Biochemist: The target is a Pseudomonas protein containing a TetR-like C-terminal domain. Its sequence is: MPSTKVTEVGGDRRVLLDVSAWLFSATERHAALTTSFFSGPGQSVILAHLENILIIQVREHYRKQGLYQVEHKRGEAAVRCFVGALIGLWLWWVRHDYPNSAQEMTETFDSLMNNGTWPPANNARQ

The starting design is a 91-residue minibinder: SEMRREIEALKKRLREMLKEVDELKLVDPKDLEDAKKMIRAHLDALDELEDGGESRGDLNEIKIFINAVTTIFNRLKEKSERRARGEDDDD

Predicted complex (target, then binder):
């Protein structure tokens, strides 16, 4: 596992920003490779590989942060919702030929998750 | 270097896949063409990595894609083999 370059605002609870930032920036760095899977029958394969990688990483980060312990079933649902939302936004971005920078996509996703992410929110807001 | 050896090993795997794809029978020509383009894109990506200053992080990222390429290749090969078994073994 690479050491993270986490922007350490709020501590380890920002590790999910690392996953999304990595995904968008890696895709931007390797746009031709990513696109090659979407011109033919390889789309379902790359999506399955990506989902598996993301689920493993997000689940591990939730577990390390204690966010996975509310209930195991609810924690698993939160992981899968997070990954599903990330892949959904990512797929739109790829299919529309990268209309935004990786940084813009990361910021957009982070904003959307903070305003609607449930239940692993570390928000004490009422 | 160690990283150049890894890159060359990956290139060798991709070149072998490309040769095998080119030899597959009873597979949709579009699927073959798409697979060849995909494999060549990954060979090009490895060439660019070597030219641009080898980054371990970039190599690890490209390996993720190559794992998916391998899965796609294996599916095409399986399809070809199933058709060969089910249709024309003798005559």

Where does it sit on the target?

Structural biologist: On a mostly helical surface running from target W22 to I53, with aromatic and aliphatic side chains among polar ones such as R29, H30 and T34. The binder faces it with helices 2 and 3. All structures and binding outcomes here are computational predictions, not assay results.

Biochemist: Each trial mutates the best design so far, the incumbent. What's the binding verdict on I72P?

Structural biologist: Strongly unfavorable: much weaker predicted binding. I72, in binder helix 3, rests against target F37, G42 and V45. With proline, the binder cannot be placed reliably, probably because proline lacks a backbone amide hydrogen and disrupts the helix. I72 stays.

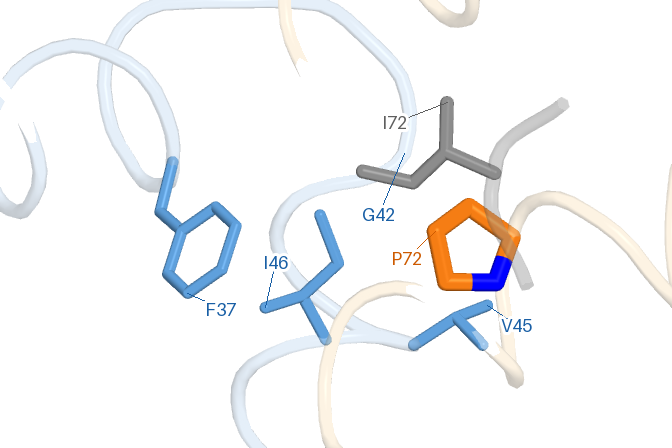
I72P beside target F37, G42, V45 and I46, with the old side chain gray, the new one orange and target residues blue. The close-ups each come from a single predicted structure, whose polar contacts are dashed; some don't hold up in repeat predictions, and the text doesn't count them.

Biochemist: Is binding preserved, improved or reduced following I64Y?

Structural biologist: Reduced, in the prediction. I64 on helix 3 contacts target W22 and I53, whereas tyrosine keeps only I53. Binder T71 also loses its hydrogen bond to target H49. The larger, polar-tipped ring may fit poorly and shift the helix, so the incumbent stands.

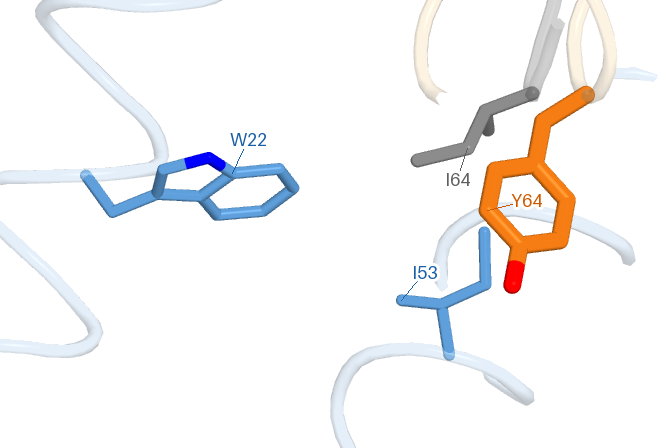
I64Y with target W22 and I53.

Biochemist: Claim: the H42N variant and the incumbent bind about equally. True or false?

Structural biologist: False; the variant is predicted to bind better. H42 on helix 2 lies against target L33 and F37, which asparagine only grazes. Binder D34 gains contact with target P41, and binder M38 with target G42, while binder I72 loses G42 and binder R75 loses target V45. The smaller residue may let helix 2 settle differently. H42N is carried forward.

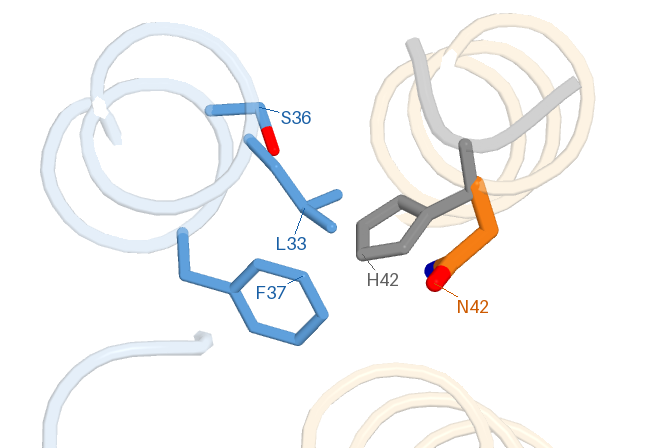
H42N with target L33, S36 and F37.

Biochemist: What's the verdict on G57A?

Structural biologist: Indifferent: no real change in predicted binding. Neither residue at this helix 3 position makes a lasting target contact, and glycine stays.

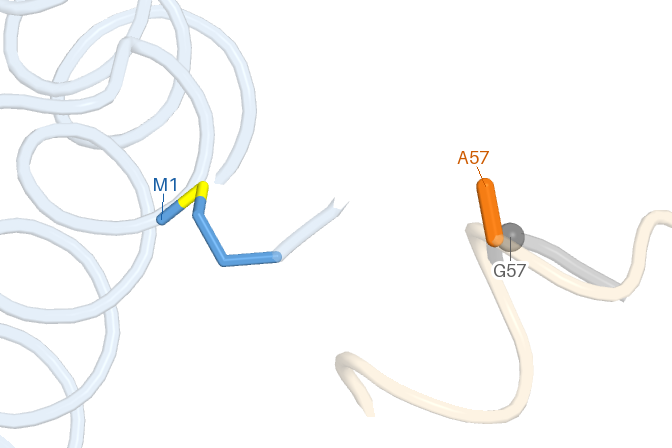
G57A with target M1.

Biochemist: Does E61S preserve, improve or reduce binding?

Structural biologist: It reduces predicted binding. E61 on helix 3 lies against target W22, A26 and H30, hydrogen-bonds to W22 and H30, and forms a salt bridge with R29. Serine hardly reaches this patch. Binder A41 and N42 gain contact with target L33, and binder D58 with R29, but that apparently cannot make up for leaving the patch uncovered. The mutation is dropped.

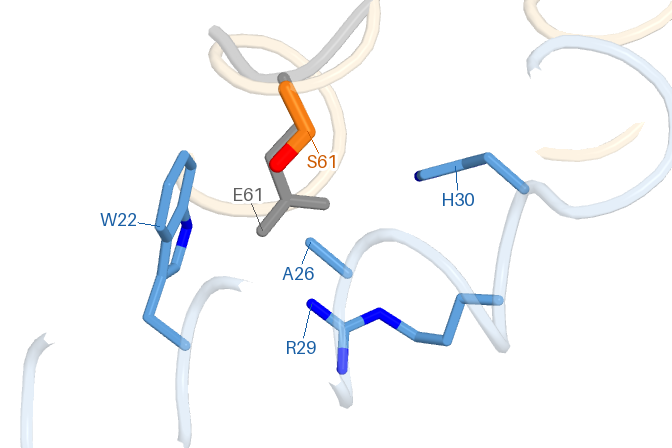
E61S with target W22, A26, R29 and H30.

Biochemist: True or false: G57D binds about as well as the incumbent?

Structural biologist: True, as modelled. Like glycine and alanine, aspartate finds no steady partner on the target from this position. The incumbent is unchanged.

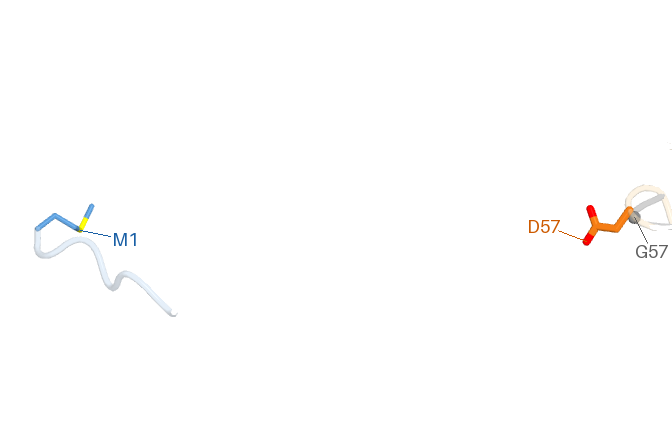
G57D with target M1.

Biochemist: What's the binding verdict on V69A?

Structural biologist: Indifferent: computed binding is about the same. V69 on helix 3 leans on target F37, while alanine just brushes it. That contact seems to contribute little, perhaps because other binder residues also cover the ring. Valine remains.

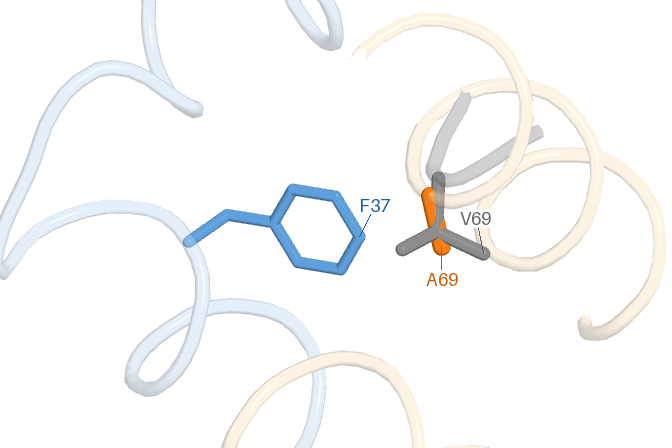
V69A with target F37.

Biochemist: Is binding preserved, improved or reduced after I72V?

Structural biologist: Improved, by prediction. In the incumbent, I72 touches target F37 and V45; valine, one carbon smaller, keeps only V45. Unlike proline, it retains normal backbone hydrogen bonding, but the contacts don't explain its advantage over isoleucine. I72V joins H42N in the incumbent.

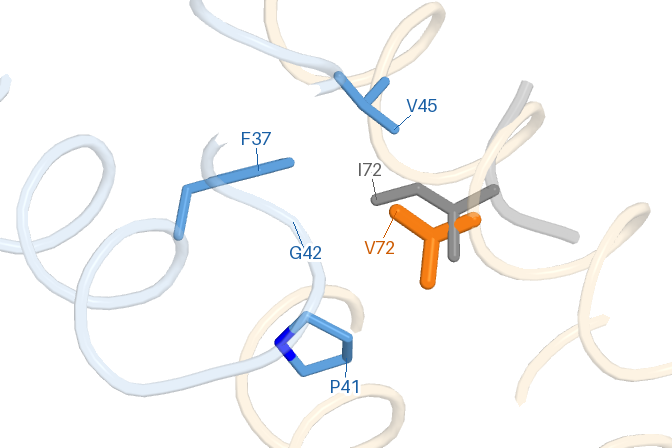
I72V with target F37, P41, G42 and V45.

Biochemist: Claim: K30I leaves binding about where it is. True or false?

Structural biologist: True, in the prediction. Binder K30 on helix 2 hydrogen-bonds to the backbone of target S39 in the starting design, but only skims that residue in the incumbent. Isoleucine makes no stable contact, so little seems to be lost. It isn't adopted.

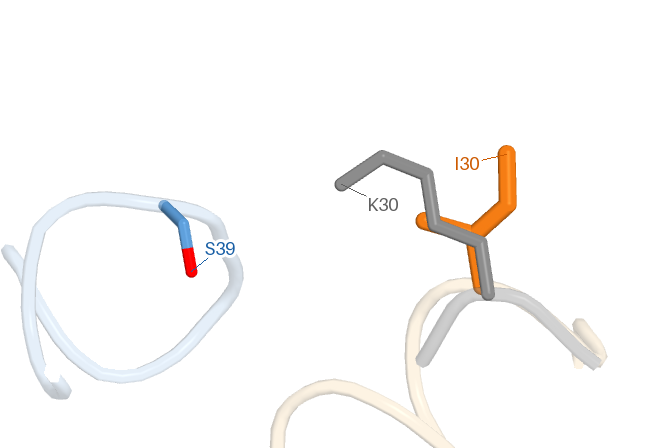
K30I with target S39.

Biochemist: And the verdict on K37E?

Structural biologist: Indifferent: no real change is predicted. From helix 2, both lysine and glutamate make only glancing contact with target S36 and S39. Those serines are uncharged, which may be why reversing the charge matters little. K37 stays.

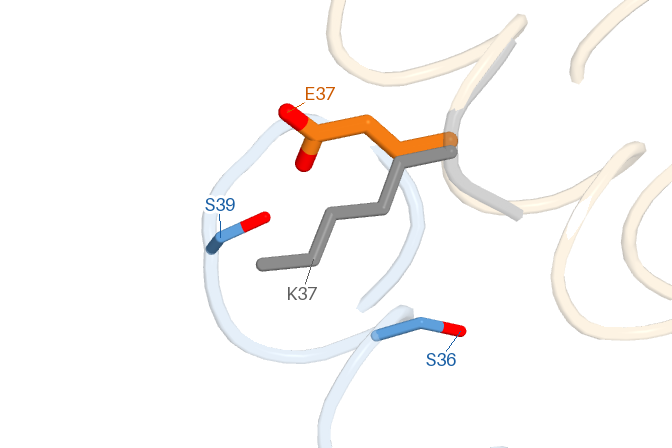
K37E with target S36 and S39.

Biochemist: Does I62A preserve, improve or reduce binding?

Structural biologist: It reduces modelled binding. I62 on helix 3 presses against target H30, and alanine loses that contact. The salt bridge from binder D58 to target R29 also disappears, although binder R75 regains target V45. Isoleucine's bulk probably supports this end of the interface, and it is retained.

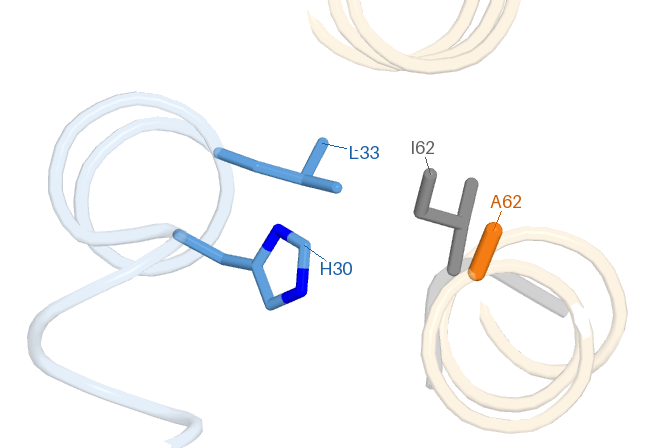
I62A with target H30 and L33.

Biochemist: Claim: the E61F variant and the incumbent bind about equally. True or false?

Structural biologist: False; the variant is expected to bind better. Glutamate's hydrogen bonds to target W22 and H30 go, as does its salt bridge to R29, but phenylalanine lies across W22, A26, T27 and H30. New hydrogen bonds join the binder's G57 backbone to W22 and its D58 to H30. Binder A45 gains target L33, while binder V72 loses target V45.

Taken with the serine result, this suggests that covering the patch matters more than having a charge at position 61, especially when neighbors can take over the hydrogen bonds. E61F is carried forward.

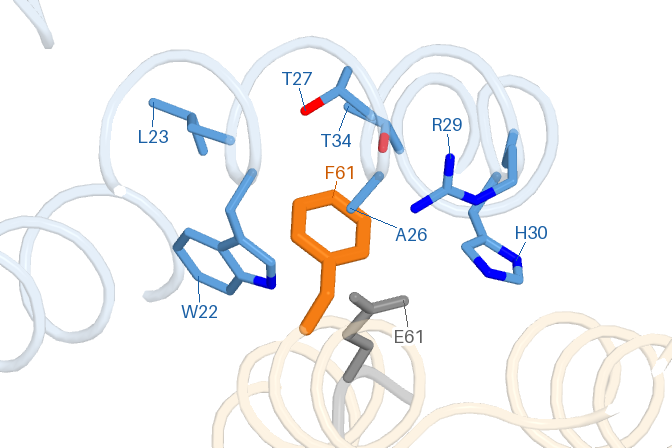
E61F with target W22, L23, A26, T27, R29, H30 and T34.

Biochemist: What's the binding verdict on D51R?

Structural biologist: Indifferent: predicted binding hardly moves. Neither side chain at this helix 2 position engages the target. Binder T71 gains a hydrogen bond to target H49, without evident benefit. D51 remains.

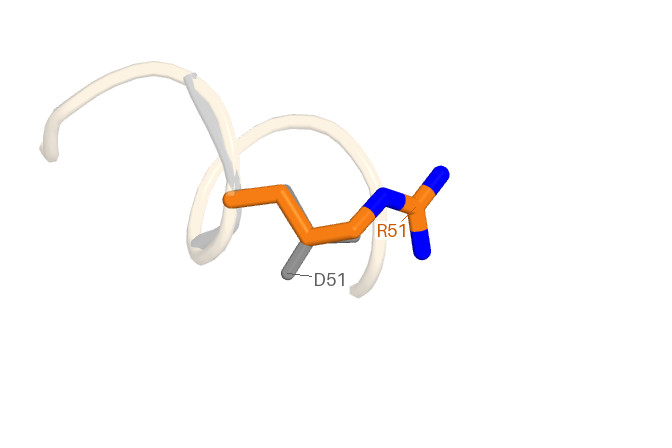
D51R, with no target residue near enough to draw.

Biochemist: Is binding preserved, improved or reduced following F65H?

Structural biologist: Improved, as computed. F65 on helix 3 nestles among target L33, T34, F37 and I46. Histidine keeps the three hydrophobic partners and hydrogen-bonds to T34, so it plausibly suits a greasy pocket containing a hydroxyl. Binder K37, D58 and A68 also gain packing against target S36, H30 and H49, respectively, while binder M38 loses target P41. F65H enters the incumbent.

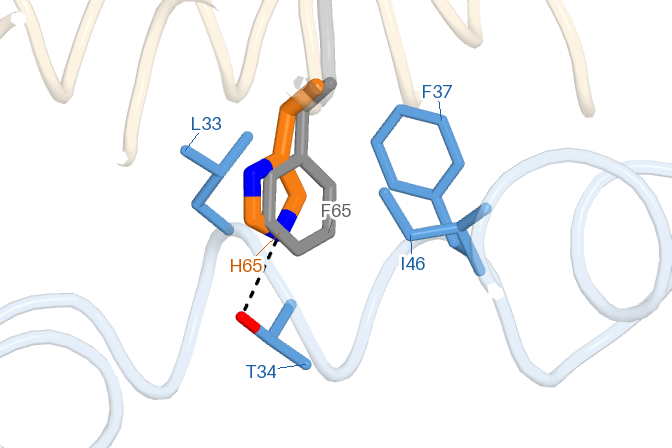
F65H with target L33, T34, F37 and I46.

Biochemist: True or false: A41R and the incumbent bind about equally?

Structural biologist: True, by prediction. A41 on helix 2 touches target L33, and arginine reaches A32 and S36 as well. However, binder A45 loses L33, and binder D58 no longer nestles against target H30. The gains and losses may cancel, and alanine stays.

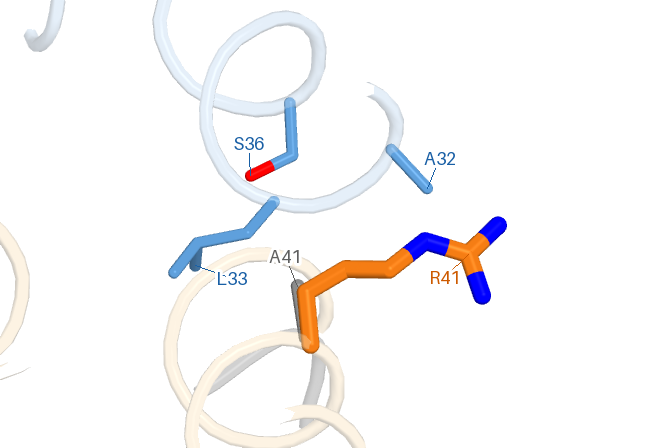
A41R with target A32, L33 and S36.

Biochemist: What's the verdict on D31M?

Structural biologist: Indifferent: no real change in modelled binding. D31 on helix 2 touches target P41 in the starting design but has no persistent contact in the incumbent. Methionine makes none either and isn't kept.

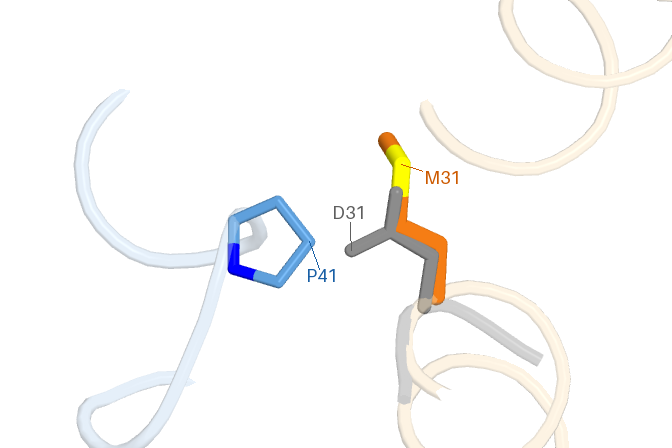
D31M with target P41.

Biochemist: Does K30E preserve, improve or reduce binding?

Structural biologist: It preserves predicted binding. Lysine's faint contact with target S39 disappears with glutamate, as with isoleucine, suggesting that charge matters little at this edge. The incumbent stands.

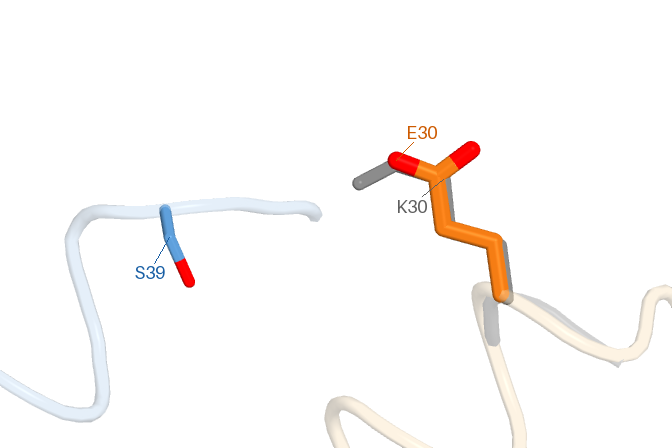
K30E with target S39.

Biochemist: Which design comes out best overall?

Structural biologist: The one carrying H42N, E61F, F65H and I72V: SEMRREIEALKKRLREMLKEVDELKLVDPKDLEDAKKMIRANLDALDELEDGGESRGDLNFIKIHINAVTTVFNRLKEKSERRARGEDDDD

It is predicted to bind far better than the starting design, and its interface is modelled with confidence.

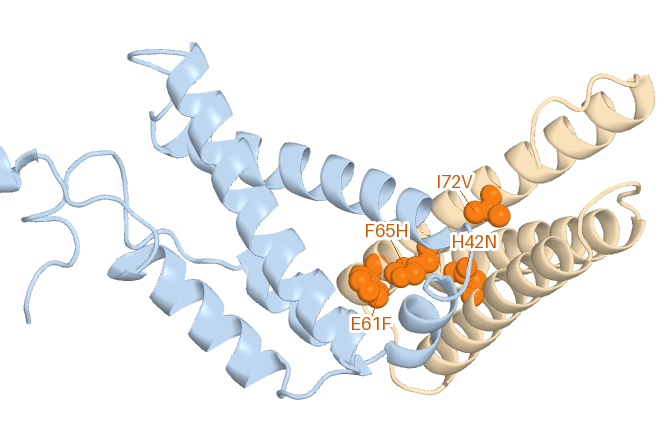
The whole final complex, with the target pale blue, the binder pale orange and side chains that differ from the start as orange spheres.

Biochemist: So what does this target want from a binder?

Structural biologist: The predictions favor an interface carried mainly by binder helix 3. At 61, they favor an aromatic ring covering target W22, A26, T27 and H30. At 65, they favor histidine, which fits among hydrophobic residues while hydrogen-bonding to target T34. Isoleucine suits both 62, against target H30 and L33, and 64, against target W22, H49, L50 and I53. Valine is preferred at 72, and touches target V45 in the final model.

Around these, binder D58 pairs with target R29 and H30, binder T71 hydrogen-bonds to target H49, and binder A68 tucks against target F37, V45, I46 and H49, though no trial tests those three positions. Helix 2 adds support along target L33 and F37, with asparagine favored over histidine at 42. The substitutions tried at binder 30, 31, 37, 41, 51, 57 and 69 make little predicted difference.

The predictions disfavor cutting 61 down to serine or 62 to alanine, enlarging 64 to tyrosine and, most of all, putting proline into the helix at 72.